Side-chain swaps in an antibody Fv modelled against a SelB C-terminal domain-containing protein

A surface that mixes nonpolar side chains with charged ones poses a chemical problem: a binder must cover the former without stripping water from charges that it cannot pair. The site considered here, on a SelB C-terminal domain-containing protein from Nonomuraea, was of this kind, with leucines and prolines lying among arginines, glutamines and a glutamate. All structures and binding effects described below were computed with a model rather than measured.

Target sequence, possibly a single domain of the protein: ELADRPFQAPSARRLAERGLAGRNLGAAERAGAVLVVTAGVVLLPDAPDRAVERLRLLPAPFTVSQARVALQTTRRVAVPLLEMLDGLGRTARRENGSRTCTAVN

Starting antibody Fv: VH: EVQLVQSGAEVKKPGESLNISCKASGYTFTSGAIAWVRQLPGKGLEWMGIILTSDGFTRYSPSFQGQVTISADKSISTAYLQWRSLKASDSAVYYCARGPRDYTKLDLWGRGTLVTVSS VL: QSVLTQPPSVSGAPGQRVTISCAGSSSNMGAETPVYWYQQLPGTAPKLLIYGNNKRPSGVPDRFSGSKSGTSASLAITGLQAEDEADYYCQSADSSLNPYPVFGTGTKVTVL

Backbone model:
């Protein structure tokens, strides 16, 4: 499901139906099967790299709303994913909240 | 000898299809993006769209969305601009250009392909 | 439809300074949106001249300089030479939810 739509994180209900809640979710993350971006937002482990590739097509700087559209996702996913990318040094946040992709490959 | 080599001039009639090409050499094709730019006779430059050559993801300007198709074949380092049905108003020079990491920074250009569409 | 407005033409004698304006709006030339300039010699493809408002690629002489203030940008050519006779285009970006680069209307520089 996520392989085709990498930034459309399943709901908590959907994760629970698949057995990915509580200890099972933690075990899956430790095994490298999923990436927990924040509470309630679970993506595949390659999502940060794929996000950066998509975001480099945007004219810099870009807003969270522009990123959301480019990633074909919601703010529930885009905001914490961009914050994760900021923390990884893959994006740099400006004072007005817009971002640029860093020159790191 | 880093270059973009475009296909030759085309003379077509309205309603015909067309596929013009842009072959990259001297650099890693999948390391950036290829943009297409139109120049109508005696007019300025118009950004049409861009393709991320690593995975084929495209973006278009609103004026060209649905009017043309941009694609790439990374096995032969080539990008394409395609029309299903040409109009006389499509007569122009079409450039391909490379955007390496800042995709708005077009640092390498092809020589252009002249397309003439007339009855 | 986003448009960056440039004068259609400017002219100068060899050795003079000319400037080319590029006027936009907050929707296509915001405070943090970088401006690029391209030179198109007669019968040739465009060539990148200025990026990031005021930076020159390797091989571009320092007599070309760019600046940006508010929603306007400017390209200056000092020590004008015959080979500078060309069309010049600024480029910025639309600020919509689906942003894209936009070019200016173009300026023909004539060397007298």
């Amino acid at each position: 499901e996520l392989a085709d739509r990498p930034f459309q994180a399943p709901s908590a209900r959907r994760l629970a139906e698949r057995g990915l809640a509580g200890r099972n979710l933690g075990a899956a993350e430790r095994a490298g099967a999923v990436l927990v971006v924040t509470a309630g937002v679970v993506l595949l482990p390659d999502a940060p790299d794929r996000a950066v590739e998509r975001l480099r097509l945007l004219p810099a700087p870009f807003t969270v709303s522009q990123a959301r559209v480019a990633l074909q996702t919601t703010r529930r996913v885009a905001v914490p994913l961009l914050e994760m990318l900021d923390g990884l040094g893959r994006t740099a946040r400006r004072e007005n909240g817009s971002r640029t992709c860093t020159a790191v490959n | 000898e880093v270059q973009l080599v475009q296909s030759g001039a085309e003379v077509k009639k309205p309603g015909e299809s067309l596929n013009i090409s842009c072959k990259a050499s001297g650099y890693t094709f999948t390391s950036g993006a290829i943009a297409w730019v139109r120049q109508l006779p005696g007019k300025g430059l118009e950004w049409m769209g861009i393709i991320l050559t690593s995975d084929g993801f495209t973006r278009y300007s609103p004026s060209f969305q649905g009017q043309v198709t941009i694609s790439a074949d990374k096995s032969i380092s080539t990008a394409y601009l395609q029309w299903r049905s040409l109009k006389a108003s499509d007569s122009a020079v079409y450039y391909c250009a490379r955007g390496p990491r800042d995709y708005t920074k077009l640092d390498l250009w092809g020589r252009g392909t002249l397309v003439t569409v007339s009855s | 439809q986003s448009v960056l407005t440039q004068p259609p033409s400017v002219s100068g004698a060899p050795g003079q300074r000319v400037t080319i304006s590029c006027a936009g709006s907050s929707s296509n030339m915001g405070a943090e949106t970088p401006v690029y300039w391209y030179q198109q010699l007669p019968g040739t493809a465009p060539k990148l001249l200025i990026y990031g408002n005021n930076k020159r690629p390797s091989g571009v002489p320092d007599r070309f300089s760019g600046s940006k203030s508010g929603t306007s940008a400017s390209l200056a050519i000092t020590g004008l030479q015959a080979e500078d006779e060309a069309d010049y285009y600024c480029q910025s970006a639309d600020s919509s939810l689906n942003p894209y680069p936009v070019f200016g209307t173009g300026t023909k520089v004539t060397v007298l």

Residues were numbered sequentially along each chain, not by an antibody scheme, and binder residues are marked heavy or light. The site comprised a target helix bearing E53, R54, R56 and L57, the loop from L58 to P61, a second helix bearing Q66 and V69, and outlying residues including R94 and the C-terminus. Each mutant was compared with the parent, meaning the best design up to that point.

The first mutant combined heavy R101G with light E32D and S95T. Heavy R101, in CDR-H3, had hydrogen-bonded to the backbone of target V104 and rested against N105, close to the like charge of target R56. Light E32 had touched target P61 and formed a salt bridge with R94, while the backbone of light S95 had bonded to target Q66. The predicted effect was positive, and all three swaps were kept. Light D32 retained the old contacts, packed against target R94 and added a hydrogen bond to N96, whereas heavy G101 and light T95 only grazed the target. Relief of charge repulsion or a better fit of the shorter acid could have helped, but the swaps were not tested separately.

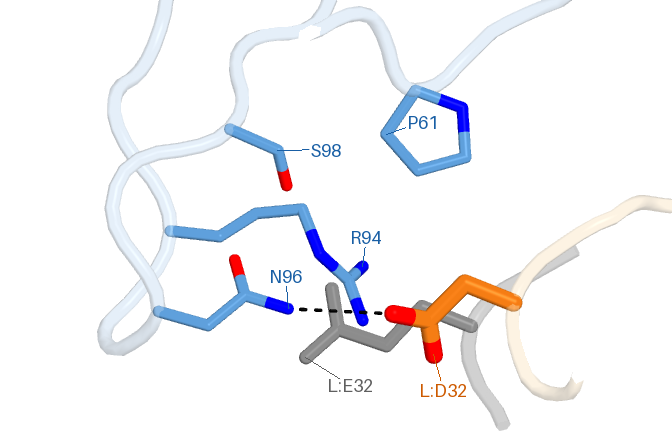
Light E32D is shown near target P61, R94 and N96, with the old side chain gray, the new one orange and target residues blue. Dashes in these pictures mark polar contacts in a single prediction; some don't hold up in repeat predictions, and the text doesn't count them.

Heavy F57I was next paired with light N98F. The ring of heavy F57, in CDR-H2, had lain against target R54 and L57, and light N98, in CDR-L3, had scarcely reached target V69. This pair had a strongly negative predicted effect. The mutant could not be placed reliably on the target, so no new contacts could be read. Loss of the flat ring was a plausible cause, although added bulk in the light chain could also have interfered.

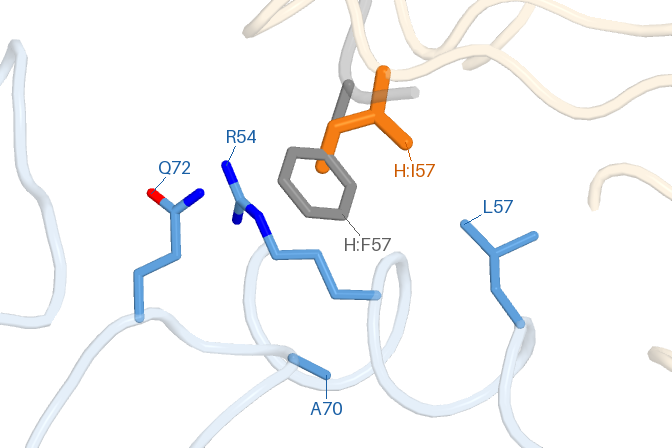
Heavy F57I is shown with target R54, L57, A70 and Q72.

Light L97D put an acid in place of a CDR-L3 leucine that had packed against target S65 and V69. The predicted effect was negative. The aspartate only brushed target S65 and Q66, and the heavy-chain contacts shifted: heavy L52 left target L57, while heavy F57 reached target Q72 and heavy Y103 met target E53. A carboxylate, which is costly to dehydrate, was probably a poor partner for the nonpolar valine.

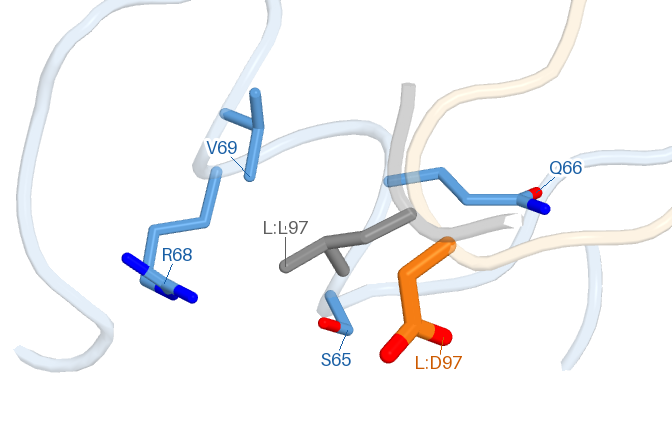
Light L97D is shown beside target S65, Q66, R68 and V69.

In heavy G101D, the residue replaced was a glycine in marginal contact with target R56. The swap was negative in its predicted effect. Despite its opposite charge, the aspartate formed no salt bridge with target R56 and merely skirted it, along with A103 and V104. This position may have favored small size or backbone freedom over charge complementarity.

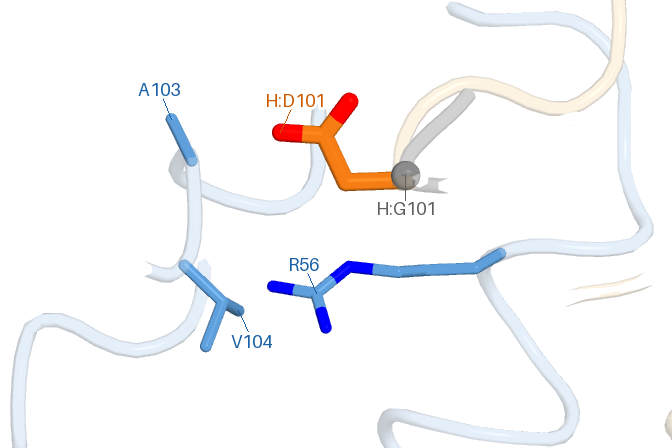
Heavy G101D is shown with target R56, A103 and V104.

Another mutant joined heavy T104N to light L97F and N98L. In the parent, heavy T104 had rested on target P59, light L97 had covered target S65 and V69, and light N98 had lain at the edge of that valine. Together the swaps gave a negative predicted effect. Light L98 packed against target L58, Q66 and V69, but light F97 offered only a backbone hydrogen bond to target Q66, and heavy N104 made only loose contacts. Light S96 also lost its bond to target Q66, light P99 left target L58, and heavy L52 left target L57. The new nonpolar contacts apparently did not repay the disturbance of the existing fit.

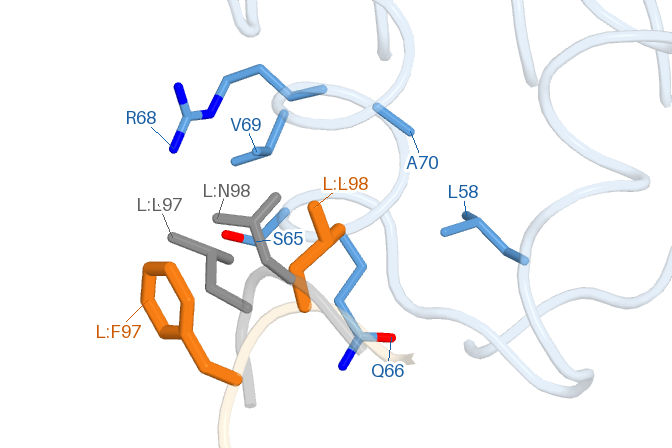
Light L97F and N98L are shown near target L58, S65, Q66 and V69.

Light L97T changed only the leucine lying against target S65 and V69. Its predicted effect was negative. Threonine made glancing contact with target S65, Q66 and V69, although light P101 gained packing on target P59. Taken with the aspartate mutant, this suggested that short, polar side chains could not replace the nonpolar reach of leucine.

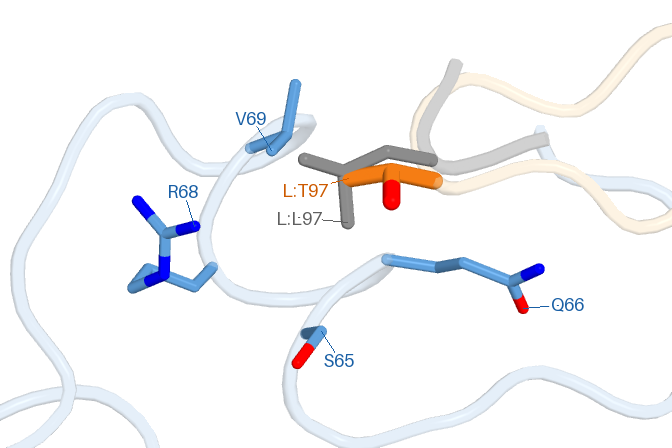
Light L97T is shown beside target S65, Q66, R68 and V69.

Heavy P100S replaced a CDR-H3 proline that had no persistent contact with the target. The predicted effect was positive, and this mutant became the parent. The serine itself hardly reached target R56, but heavy Y103 gained a hydrogen bond to that arginine and heavy F57 packed against target Q72. Because proline restricts the backbone, its removal may have let the loop position its other residues better.

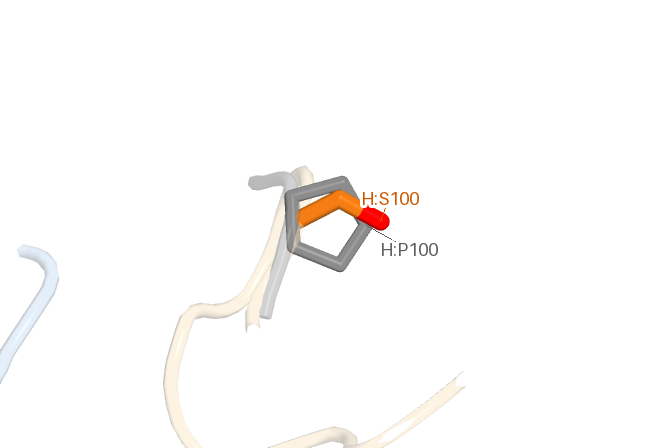
Heavy P100S is shown, with no target residue near enough to be drawn.

Heavy L52V and F57Y were then made together in CDR-H2. Heavy L52 had spanned target E53, R54 and L57, and heavy F57 had touched target R54, L57 and Q72. For this pair the predicted effect was negative. Tyrosine preserved the ring's contacts, whereas valine held only target L57. The backbone of heavy S31 gained a bond to target R56, but light D32 and L97 lost packing on target R94 and V69, respectively. Reduced coverage of the helix by valine was a likely reason, though a cost from the tyrosine hydroxyl could not be excluded.

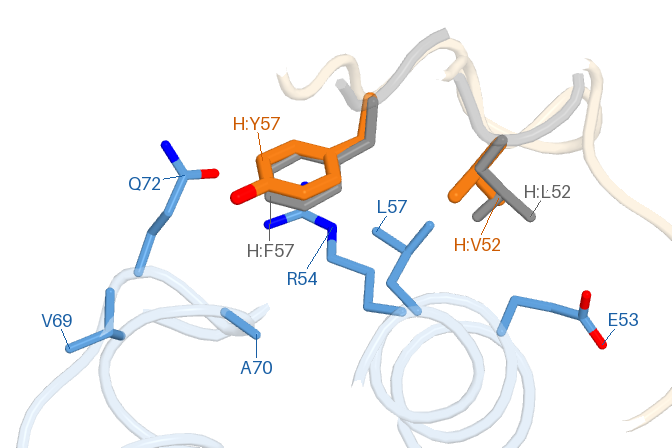
Heavy L52V and F57Y are shown with target E53, R54, L57 and Q72.

The next mutant carried heavy Y103G with light A31G and L97D. Heavy Y103 had hydrogen-bonded to target E53 and R56, including a main-chain pairing with the latter, and had packed against R56 and L57. Light A31 had no stable contact, and light L97 had touched target S65 and V69. A large negative effect was predicted, and no dependable binding orientation emerged. Removing so well connected a tyrosine was probably costly, but light L97D had already been unfavorable alone and may have shared the responsibility.

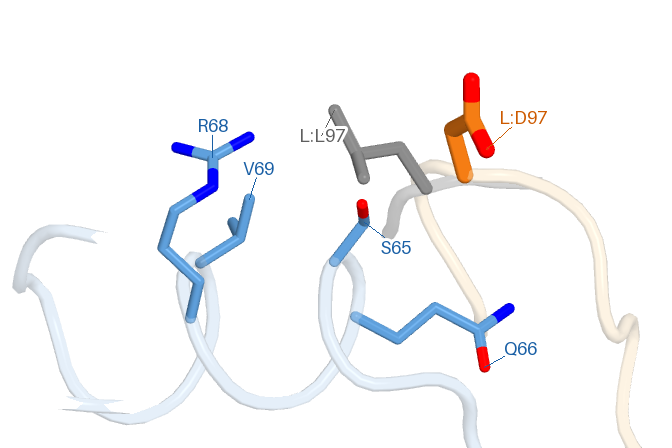
Light L97D is shown near target S65, Q66 and V69, with the mutant superimposed on the parent's pose.

Heavy L52R introduced a long cation where leucine had contacted target E53, R54 and L57. The predicted effect was strongly negative, and the placement of the Fv became uncertain. Although target E53 offered a possible partner, target R50 and R54 also lay nearby. Charge repulsion and crowding in a space suited to leucine were reasonable explanations.

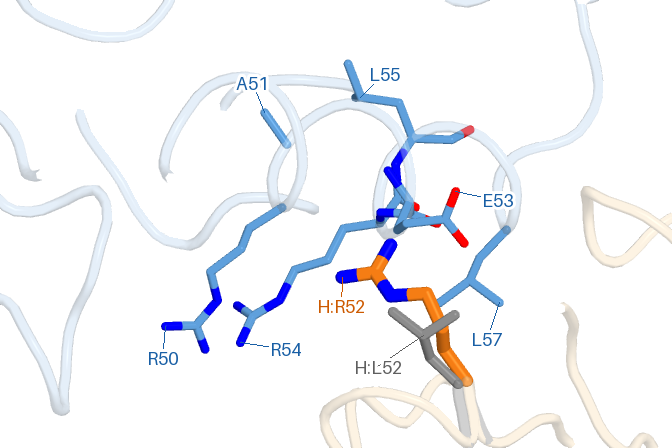
Heavy L52R is overlaid on the parent's pose, with target R50, E53, R54 and L57.

Heavy F57E was combined with light T33K and P99S. Heavy F57 had lain on target R54, L57 and Q72, light T33 had skimmed target A60 and P61, and light P99 had fitted against target L58, P59 and Q66. The combination was strongly negative in its predicted effect and yielded no trustworthy arrangement of the complex. Polar groups had replaced nonpolar packing in both chains, which probably outweighed any attraction between the glutamate and target R54.

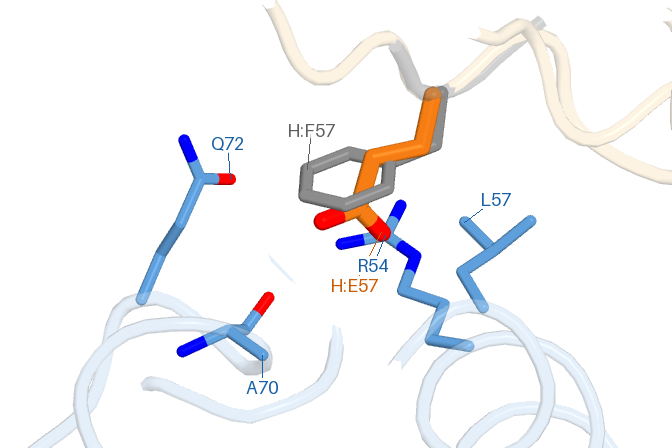
Heavy F57E is overlaid on the parent's pose, with target R54, L57, A70 and Q72.

A further mutant contained heavy F57L, G101Y and D102N. The phenylalanine had packed against target R54, L57 and Q72, the glycine backbone had bonded to target R56, and the aspartate had just reached that arginine. Here the predicted effect was large and negative, with the binding geometry left unresolved. Loss of the aromatic ring, bulk in place of glycine and removal of an acid near an arginine could each have contributed.

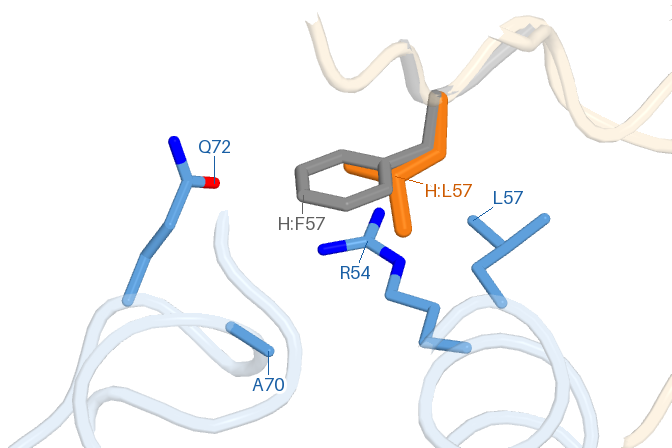
Heavy F57L is shown near target R54, L57, A70 and Q72, superimposed on the parent's pose.

Heavy Y103I was tested with light T33Y and L97T. Heavy Y103 had engaged target E53, R56 and L57, light T33 had lain loosely by target A60 and P61, and light L97 had covered target S65 and V69. The predicted effect proved strongly negative. Heavy I103 packed on target L57, L58 and P59 without the tyrosine's hydrogen bonds, light Y33 lay along target P59 to P61, and light T97 made little contact. Heavy R59 gained a bond to the target L57 backbone, but the losses included a salt bridge from heavy D55 to target R50 and the bond from heavy G101 to target R56. Extra packing seemingly could not replace the polar network, although light L97T probably added its own penalty.

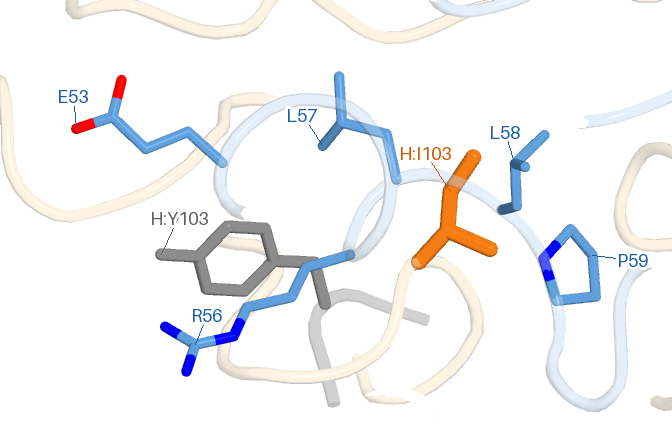
Heavy Y103I is shown with target E53, R56, L57, L58 and P59.

Heavy I50V and R59L altered CDR-H2 residues that had both touched target L57, the arginine also reaching target L58. A positive effect was predicted, and both swaps were carried forward. Both new side chains packed on target L57, heavy F57 extended to target A70, and light P34 met target A60. The salt bridge from heavy D55 to target R50 and the bond from heavy G101 to target R56 were lost, so neither appeared essential. Smaller, uncharged neighbors may have fitted better around the target leucine, but neither swap could be credited alone.

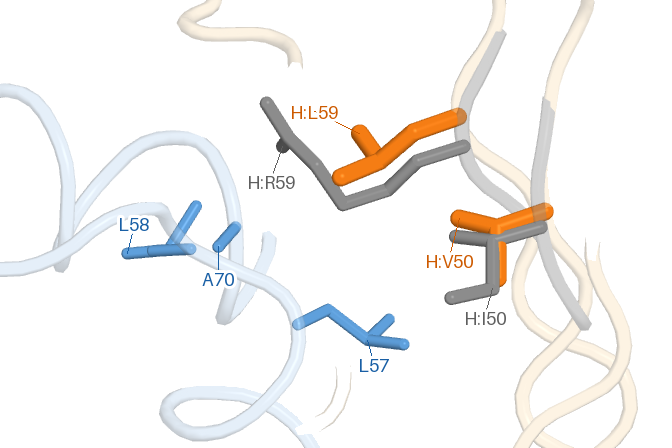
Heavy I50V and R59L are shown with target L57, L58 and A70.

Heavy T104R lengthened and charged the side chain that had rested on target P59. Its predicted effect was strongly negative. The arginine hydrogen-bonded to the backbone of target L57 and L58, and new bonds joined heavy S54 to target E53 and light T33 to target A60. However, heavy Y103 lost its hold on target E53, and heavy L59 left target L57. The new bonds probably did not compensate for confining a large cation and giving up the fit on the proline, a fit that asparagine had also loosened.

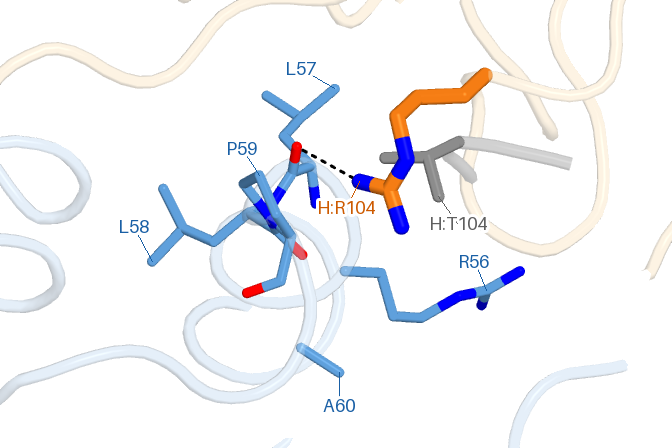
Heavy T104R is shown with target R56, L57, L58, P59 and A60.

Light A93G removed the methyl group of a CDR-L3 residue that had packed against target P59. The predicted effect was positive, and the swap was retained. Glycine made only faint contact, but light T95 now packed on target P59 and light T33 bonded to the target A60 backbone. Packing was lost between heavy L59 and target L57, light P34 and target A60, and light L97 and target S65. The added room may have let the target loop settle differently, though the contacts alone did not explain the gain.

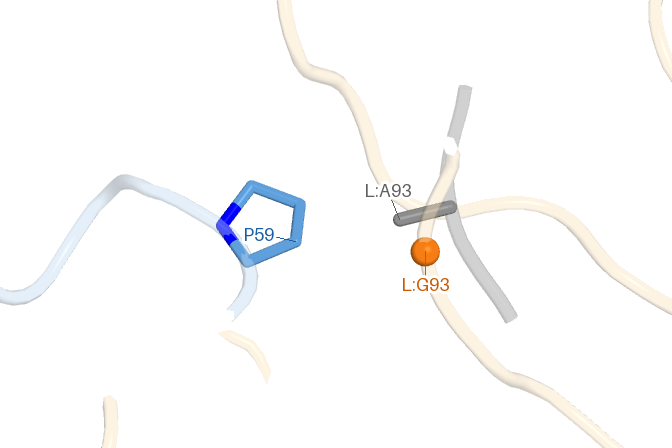
Light A93G is shown beside target P59.

The best design overall carried heavy I50V, R59L, P100S and R101G with light E32D, A93G and S95T. Relative to the starting Fv, the predicted effect was strongly positive, and the interface was modelled with confidence.

Final sequence: VH: EVQLVQSGAEVKKPGESLNISCKASGYTFTSGAIAWVRQLPGKGLEWMGVILTSDGFTLYSPSFQGQVTISADKSISTAYLQWRSLKASDSAVYYCARGSGDYTKLDLWGRGTLVTVSS VL: QSVLTQPPSVSGAPGQRVTISCAGSSSNMGADTPVYWYQQLPGTAPKLLIYGNNKRPSGVPDRFSGSKSGTSASLAITGLQAEDEADYYCQSGDTSLNPYPVFGTGTKVTVL

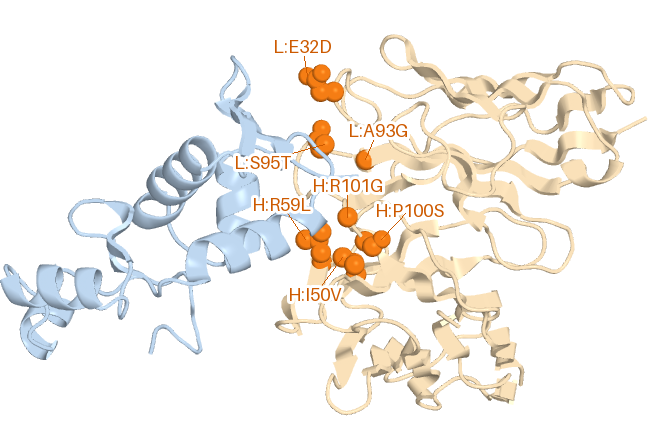
The whole final complex is shown with the target pale blue, the binder pale orange and side chains that differ from the start as orange spheres.

On the target helix around L57, the predictions favored a closely fitted nonpolar cover: leucine at heavy 52, phenylalanine at heavy 57 and, as a pair, valine and leucine at heavy 50 and 59. Tyrosine at heavy 103 combined packing with hydrogen bonds to target E53 and R56. Every mutant replacing heavy F57 or Y103 fared worse, although neither was changed alone. Around target P59, the favored residues were compact ones, namely heavy T104 and light G93, T95 and P99. Leucine was preferred at light 97, even though its remaining contact in the final model was a backbone bond to target Q66.

At the rim, the best model paired acids with arginines, heavy D55 with target R54 and light D32 with target R94, while heavy D102, heavy K105 and light Y51 met the target's C-terminus. The predictions also favored small, flexible residues at heavy 100 and 101. They disfavored arginine at heavy 52 or 104, short polar residues at light 97, and aspartate at heavy 101, where a nearby opposite charge was not enough to form a salt bridge.